# An antibody Fv against a nuclear transport factor 2 family protein

The target, a nuclear transport factor 2 family protein from Acidimicrobiia, or possibly one domain of it: MGETIMEHPHVAILRTVVNAFRERDWDTVYQYWTDDLVIHYDGASPVAGSYRGRDEIMTMMNKIDDLTDGTFQVEIHDILGNDEHGIILYHEHAVRNGRRFDWNQIGIYHFRDGKFSEVWLHPTNQAEFDEFMSEPKEAHQ

The starting Fv: VH: QVQLKESGPGLVAPSQSLSITCTVSGFDHFFIADNWIRQPPGKGLEWLGMIRSSGSTYYNSALKSRLSITKDNSKSQVFLKMNSLQTDDTARYYCARTIYIFDPPNDRDYWGQGTLVTVSA VL: DIQMTQTTSSLSASLGDRVTISCRASHDVDGYLNWYQQKPDGTLKLLIYYSDNLYSGVPSRFSGSGSGTDYSLTISNLEQEDVATYFCQQLVSRPRTFGGGTKLEIK

Predicted complex (target, then binder):
């Protein structure tokens, strides 16, 4: 007879949304987004900025996919949270112009009534990330 | 359940144009690339080109002047057009969707069954 | 363009054998390499993605390995249903080139 370990409700929500995103269950993903959700992507890369609502956020994500020509990979190292905030620690990589680049990213999640209301995405090696994502594509690729 | 199905003309005369439609069911259009591949009888696979979720298109440079790939997300359809057909364009034409999902290992490919196109006088 | 070479075009083996199919790239593909099975009816299925990840529903007797320019598909304990042609494909650059294929037959 074992004990059940209860994770924080915000950690459980983050895990649910990550799994729903991986399964392309967009109805579940959007269930945990406020209508006015804003995602801030830090830095000076082509994807840097603030994105409000579903259409802008999904366009930003498709832009990452296009810039990395489908090589973008995400690994989740840890999910943390408390009553006010959620944190996802990411390890990510992609290939552009024949060069692989790996980076860590910190996602900071603010909640309102069990939904994401504001998110901040911070590559930990920001200058290198910005340079990598800003390199022009080679013509013969 | 994701399914792709190619619909094409079967037989086409030389110098004419080829139009093939790929219909995708059971799937959304985020974080994807829709590819066209062909296989001449008894030969290997040749990648022709793709269209990404962003609308960006990319073509095999050997065939670029003859190819056009477009899509209509409202109908869940992707289109291949190839001009100036020759007999060596006879092949089975496949559409394939590559799905890009963060948090490995969920990169996935889905293939249609292919449609045979014969270019003959 | 990245050229993908499968030097063995045809391979014959016995049921229960272990076979290895090689794929070599002209440039480093950094693990962005898939393996496909094409059945005699022309049906294509993904077996292995990102060099060594087993796709869902594929039997564990299939495995992938390799890095850089040299990659392999291994099939252990061959079964009759494994009669097919096997293709590698690189996904690091465009065009998304395929190897020439390796046709596997059971003696």

The site included a helix and loop bearing Phe21, Arg22, Arg24 and Trp26, and a second helix running from Met58 to Asp66. Beyond it, a loop from Asp69 to Phe72 led into a strand carrying Val74, with Val95, Arg100 and Lys137 nearby.

Binder residues are marked VH or VL and numbered sequentially along each chain; unmarked residues belong to the target. Each variant was compared with its parent, the best design up to that point. All structures and outcomes were computed, and none was measured.

## The heavy chain at Asp66 and Arg24

The first variant had arginine in place of VH Tyr58, a CDR-H2 residue hydrogen-bonded to Asp66 and Lys137. Predicted affinity fell sharply. The arginine kept neither bond and lay close to Lys137, while VH Phe31 lost hold of Asn62. Charge repulsion probably compounded the loss of the tyrosine's bonds.

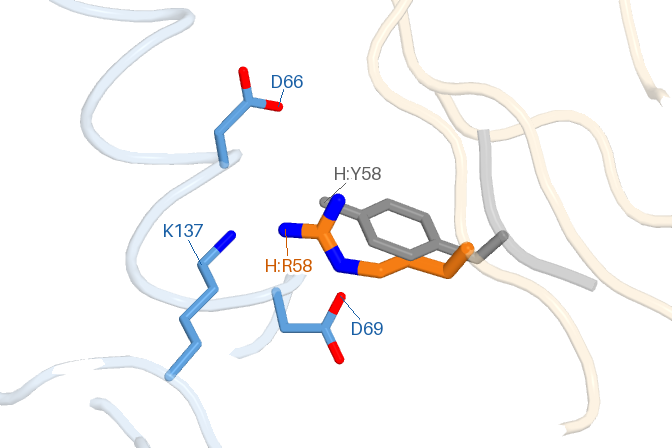
Arginine in place of VH Tyr58, with the old side chain gray, the new one orange, and the target's Asp66, Asp69 and Lys137 blue. The close-ups each come from a single predicted structure, whose polar contacts are dashed; the text follows the consensus of the predictions, so the two can differ.

Glutamate in place of VH Ile101, which rested against Arg24 from CDR-H3, likely disfavored complex formation, and by a wide margin. The glutamate only grazed Arg22 and Arg24 and formed no salt bridge. It seems to have given up packing without finding a partner for its charge.

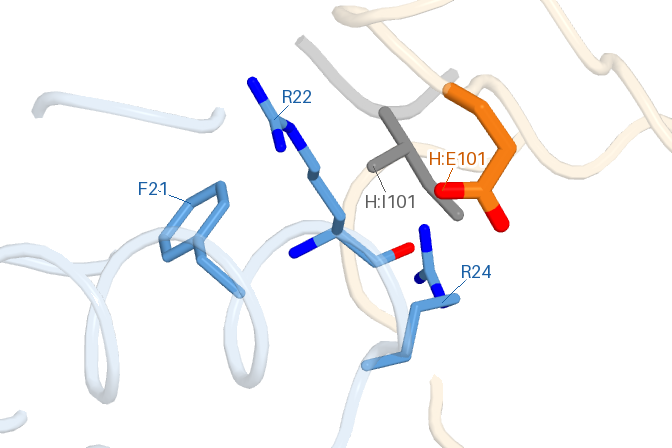
Glutamate in place of VH Ile101, with Phe21, Arg22 and Arg24.

VH Ile99 also lay against Arg24. With leucine in its place, affinity was expected to increase, and this variant became the parent. Leucine touched the same residue, so the contacts did not explain the gain.

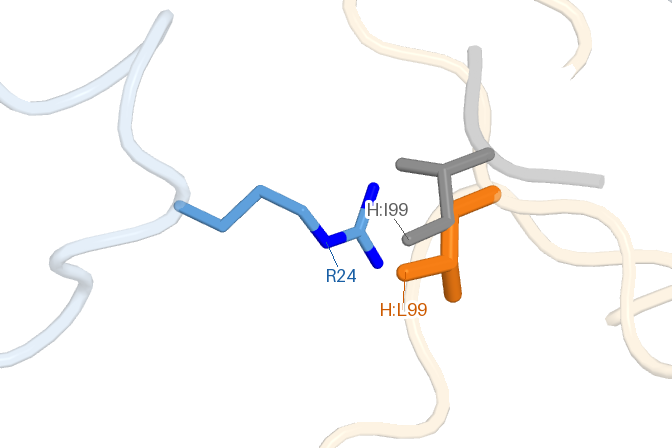
Leucine in place of VH Ile99, with Arg24.

## The hydrophobic patch and its rim

Glutamate was tried in place of VH Phe30, a CDR-H1 residue that covered Trp26 and Met58 and bonded to Arg24 through the backbone. The variant showed far poorer modelled binding. Glutamate touched and hydrogen-bonded to Trp26 but left Met58, and VH Asp28 lost its Arg24 salt bridge and its hold on Trp26. A second acid beside VH Asp28, over a nonpolar surface, probably unsettled the loop.

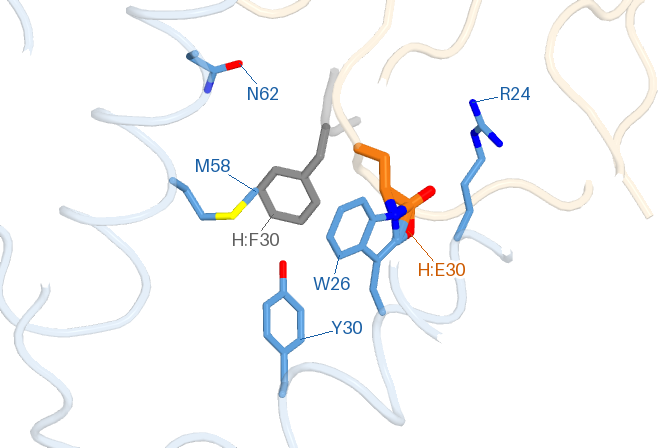
Glutamate in place of VH Phe30, with Arg24, Trp26, Tyr30, Met58 and Asn62.

One variant combined glycine in place of VH Phe31 with histidine in place of VL Tyr50. The phenylalanine had contacted Phe21, Trp26, Met58, Met61 and Asn62, whereas the tyrosine only brushed His93. The pair severely undermined the predicted interaction. Glycine scarcely reached Asp65, histidine scarcely reached Gln73, and several bonds to Arg24 disappeared. Emptying the hydrophobic patch was the likelier cause, although neither substitution was tested alone.

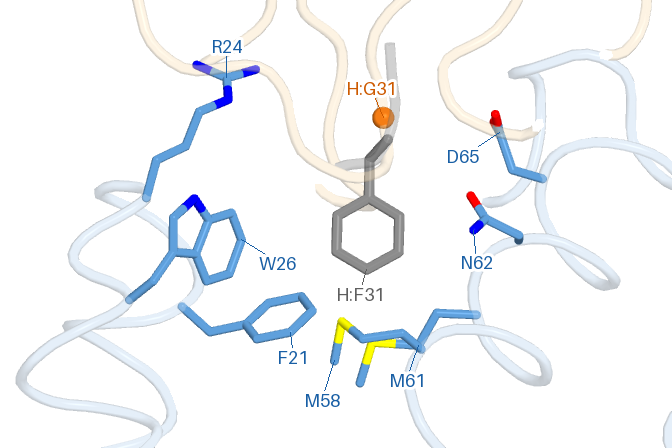
Glycine in place of VH Phe31, with Phe21, Arg24, Trp26, Met58, Met61, Asn62 and Asp65.

Next came proline in place of VH Tyr100, which lay against Gly70 and made a backbone hydrogen bond to Arg24. Of the two designs, the parent was the better predicted binder. Proline made only glancing contact with Asp65 and Gly70, and the Arg24 bond was gone. Its short, rigid ring may have both reduced packing and distorted CDR-H3.

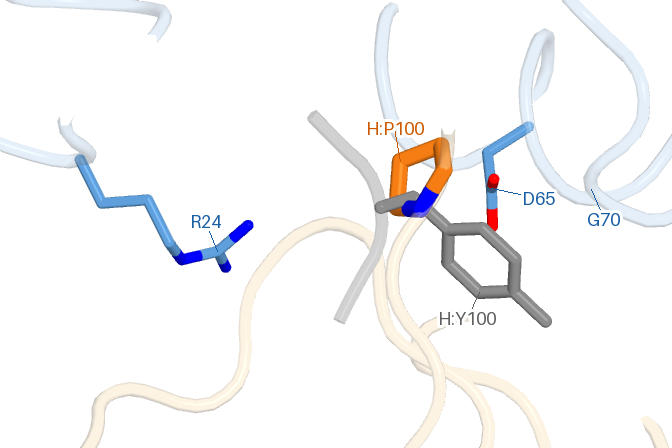
Proline in place of VH Tyr100, with Arg24, Asp65 and Gly70.

## CDR-H2 and the acidic helix

Histidine was put in place of VH Arg52, which formed salt bridges with Asp65, Asp66 and Asp69. Computed affinity rose, and the substitution was carried forward. Histidine nestled against Asn62, Asp65 and Asp66 and hydrogen-bonded to Asp65. VH Phe30 and VH Ser53 gained contact with Asn62, and VH Tyr58 settled against Asp66, although CDR-H1 loosened at Trp26. The compact ring may have let the loop sit closer to the helix, outweighing the lost salt bridges.

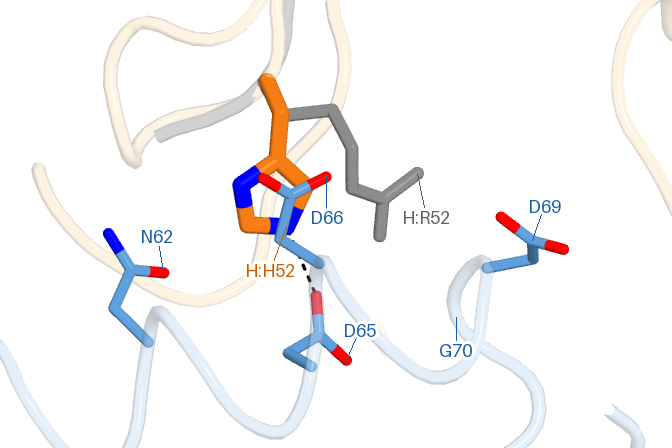
Histidine in place of VH Arg52, with Asn62, Asp65, Asp66, Asp69 and Gly70.

## CDR-H1 and CDR-H3 around Phe21 and Arg22

Leucine in place of VH Phe31 was paired with threonine in place of VH Ile101. In this parent, the phenylalanine spanned the hydrophobic patch and reached Asp65, while the isoleucine only skimmed Arg22 and Gln73. Together the substitutions likely favored complex formation, and both were kept. Leucine retained Phe21, Met61, Asp65 and the backbone bonds to Arg24 and Asn62, while VH Phe30 picked up Trp26 and Met61. Threonine fitted against Arg22 and Arg24. The smaller side chains may have allowed a closer fit, but their contributions could not be separated.

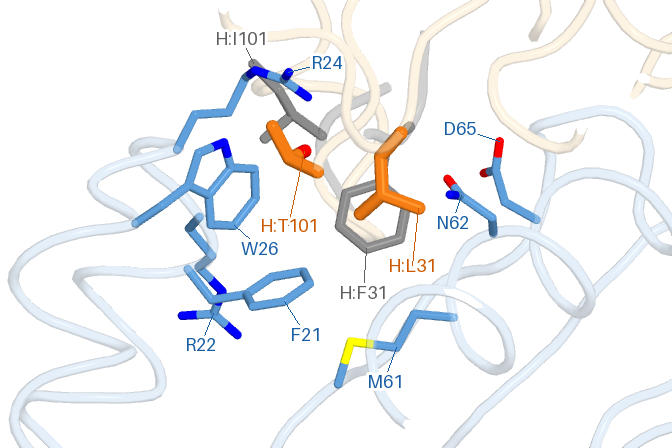
Leucine in place of VH Phe31 and threonine in place of VH Ile101, with Phe21, Arg22, Arg24, Trp26, Met61, Asn62 and Asp65.

Another variant had tryptophan in place of VH Tyr100, which now touched Asp65 as well as Gly70 and Arg24, and arginine in place of VH Asp103, the salt-bridge partner of Arg22. Affinity was expected to decrease steeply. Tryptophan kept Arg24 and Asp65 and bonded to the Phe72 backbone, but VH Phe102 lost Met61 and Asp65. The arginine hardly met Arg22. Charge reversal, crowding by the larger ring, or both could have been responsible.

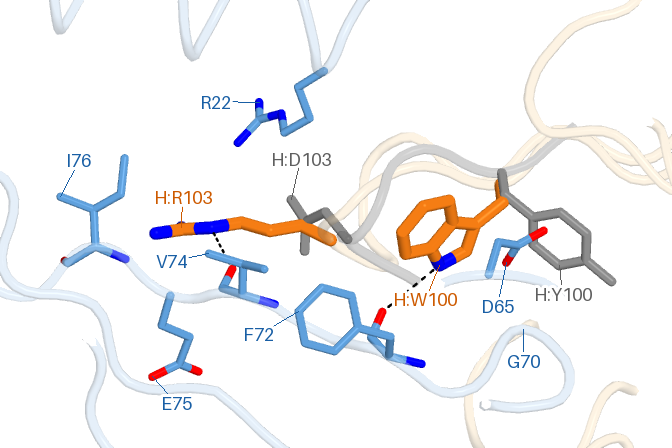
Tryptophan in place of VH Tyr100 and arginine in place of VH Asp103, with Arg22, Asp65, Gly70, Phe72, Val74, Glu75 and Ile76.

## Polar contacts from Asn62 to Arg100

Serine went in place of VL Arg96, a CDR-L3 residue hydrogen-bonded to the Asp69 backbone. The variant showed essentially unchanged modelled binding. Serine made no lasting contact, and VL Arg94 lost its bond to the Asp66 backbone, suggesting that these bonds added little. The parent was retained.

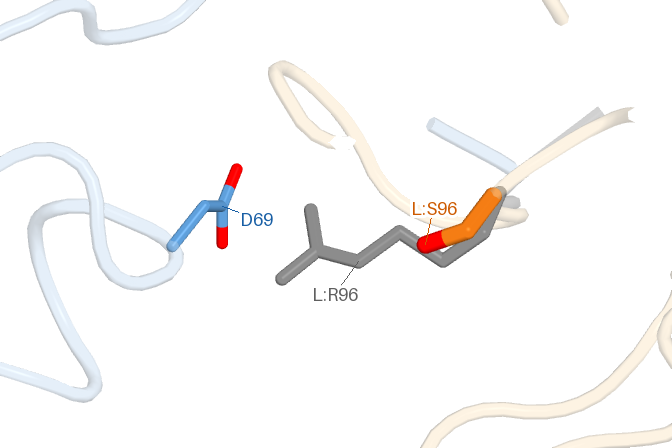
Serine in place of VL Arg96, with Asp69.

With glycine in place of VH Ser53, which hydrogen-bonded to Asn62, the predicted interaction was largely undisturbed, and the serine stayed. Glycine had almost no contact with Asn62. Water may have been about as good a partner for that residue as the hydroxyl.

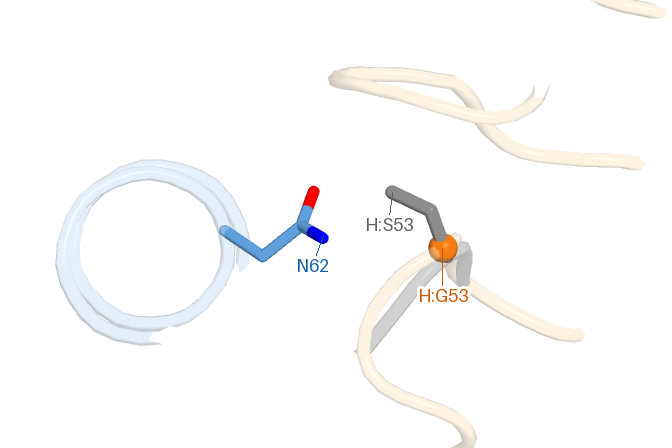
Glycine in place of VH Ser53, with Asn62.

A CDR-L1 variant carried asparagine in place of VL Asp30 and phenylalanine in place of VL Tyr32. The aspartate had touched Val95 and formed a salt bridge with Arg100; the tyrosine had leaned on Thr71 and bonded to its backbone. Neither parent nor variant was clearly the better predicted binder, so the parent stood. Packing with Val95 and Thr71 survived, while the salt bridge and hydrogen bond, apparently dispensable, did not.

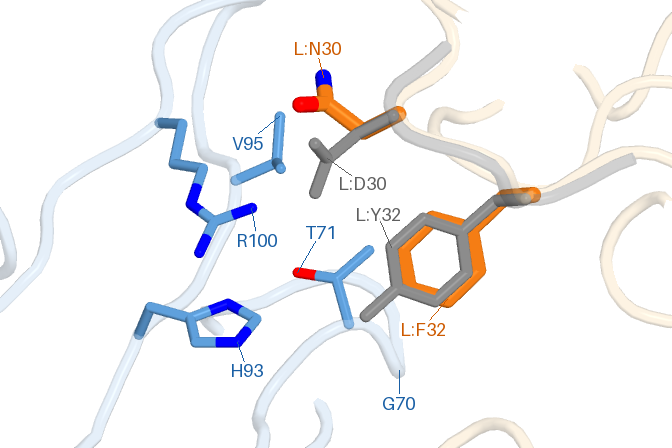
Asparagine in place of VL Asp30 and phenylalanine in place of VL Tyr32, with Gly70, Thr71, His93, Val95 and Arg100.

Asparagine in place of VL Tyr32 then probed the same Thr71 contacts alone. Computed affinity stayed about level, and the tyrosine was kept. Asparagine all but left Thr71, but VH Pro104 reached it, VH Asp103 bonded to Gln73, and VH Asn106 bonded to the Arg22 backbone. CDR-H3 may have compensated, or the ring may have mattered little.

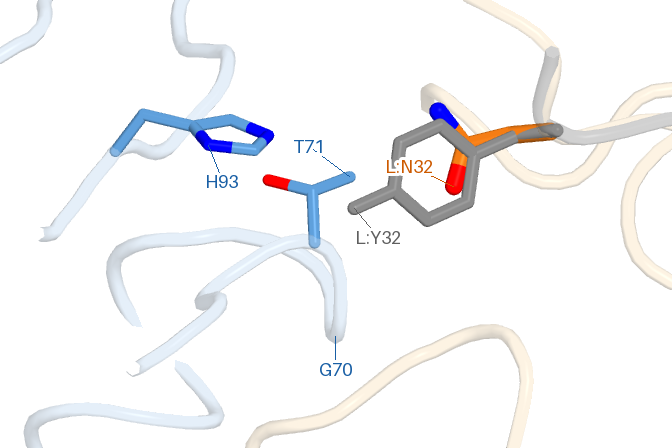
Asparagine in place of VL Tyr32, with Gly70, Thr71 and His93.

## Packing by CDR-H3 and CDR-H2

Isoleucine in place of VH Leu99, beside Arg24, restored the starting residue. This likely left complex formation about as it was, and leucine remained. Both side chains lay against Arg24, so leucine's earlier advantage may have depended on surroundings that had since changed.

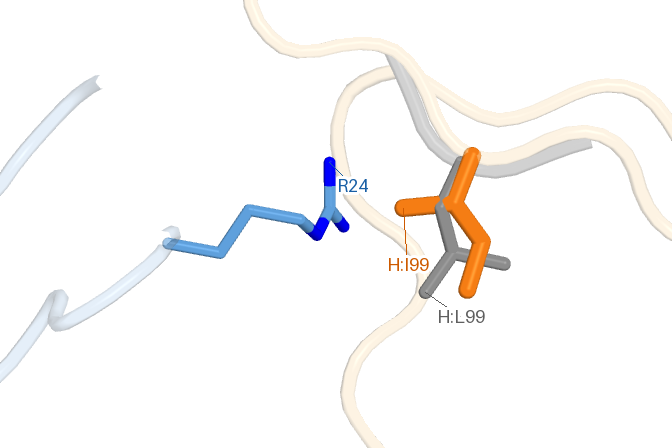
Isoleucine in place of VH Leu99, with Arg24.

VH Phe102 sat among Phe21, Met61, Asp65, Phe72 and Val74, and shared a backbone hydrogen bond with Val74. With leucine in its place, affinity was expected to decrease. Leucine held Phe21, Phe72 and the backbone bond but lost packing with Met61, Asp65 and Val74. It was probably too small to fill this pocket.

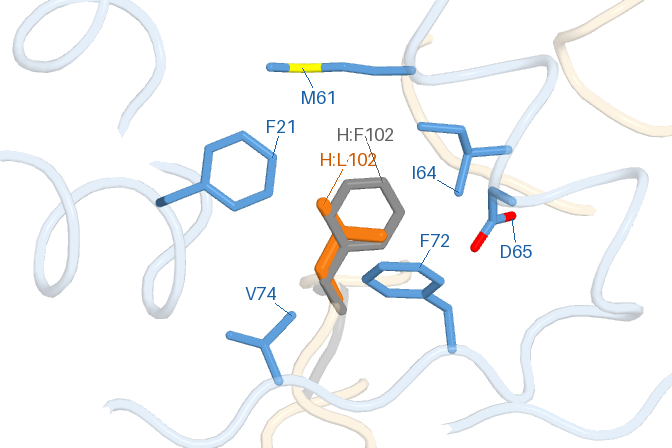
Leucine in place of VH Phe102, with Phe21, Met61, Ile64, Asp65, Phe72 and Val74.

Valine in place of VH Ser53, the hydrogen-bond partner of Asn62, came with proline in place of VH Asp107, which only grazed Gly70. The variant showed far poorer modelled binding. Valine pressed against Asn62 and proline lightly met Arg24, while VH Ser54 lost Asn62, VH Thr101 lost Arg22 and VH Pro104 lost Gln73. Since glycine had been tolerated at VH position 53, the missing hydrogen bond was an unlikely cause. Valine's bulk or proline's constraint on CDR-H3 was more plausible.

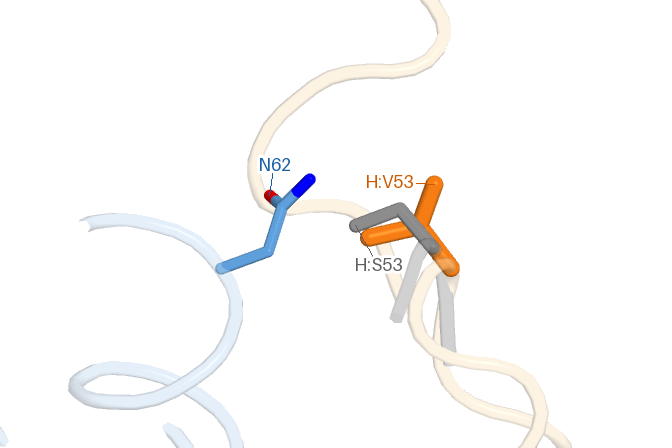
Valine in place of VH Ser53, with Asn62.

## The resulting design

The best design overall carried VH Leu31, VH His52, VH Leu99 and VH Thr101, with VL unchanged. It was predicted to bind far better than the starting Fv, through a confidently modelled interface.

Its sequence: VH: QVQLKESGPGLVAPSQSLSITCTVSGFDHFLIADNWIRQPPGKGLEWLGMIHSSGSTYYNSALKSRLSITKDNSKSQVFLKMNSLQTDDTARYYCARTLYTFDPPNDRDYWGQGTLVTVSA VL: DIQMTQTTSSLSASLGDRVTISCRASHDVDGYLNWYQQKPDGTLKLLIYYSDNLYSGVPSRFSGSGSGTDYSLTISNLEQEDVATYFCQQLVSRPRTFGGGTKLEIK

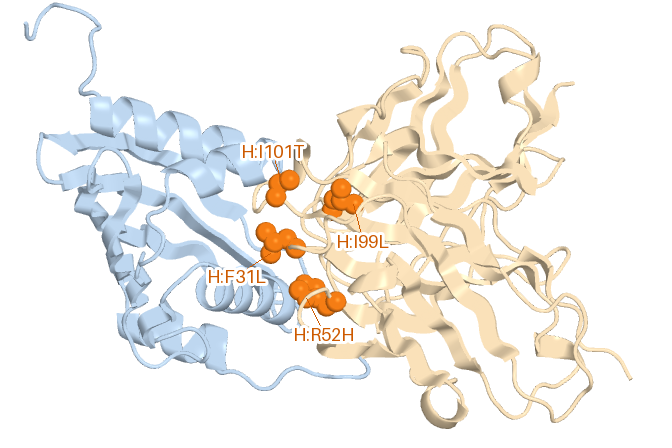
The final complex, with the target pale blue, the binder pale orange, and side chains that differ from the start as orange spheres.

## What this target wants

The predictions favored a heavy-chain interface built on hydrophobic packing: phenylalanine at VH 30 and leucine at VH 31 over Phe21, Trp26, Met58 and Met61, and an aromatic ring at VH 102 reaching Phe72 and Val74. Along the acidic helix, they preferred histidine to arginine at VH 52 and tyrosine to arginine at VH 58. Beside Arg22 and Arg24, they favored leucine or isoleucine at VH 99, tyrosine at VH 100 and an uncharged residue such as threonine at VH 101, with VH Asp28 and VH Asp103 supplying salt bridges.

VL positions 30, 32 and 96 tolerated the substitutions tried, as VH 53 did glycine. The predictions argued against acids at VH 30 or 101, positive charge near Lys137, and proline at VH 100. On the weaker evidence of paired substitutions, they also discouraged glycine at VH 31, valine at VH 53, tryptophan at VH 100, arginine at VH 103 and proline at VH 107.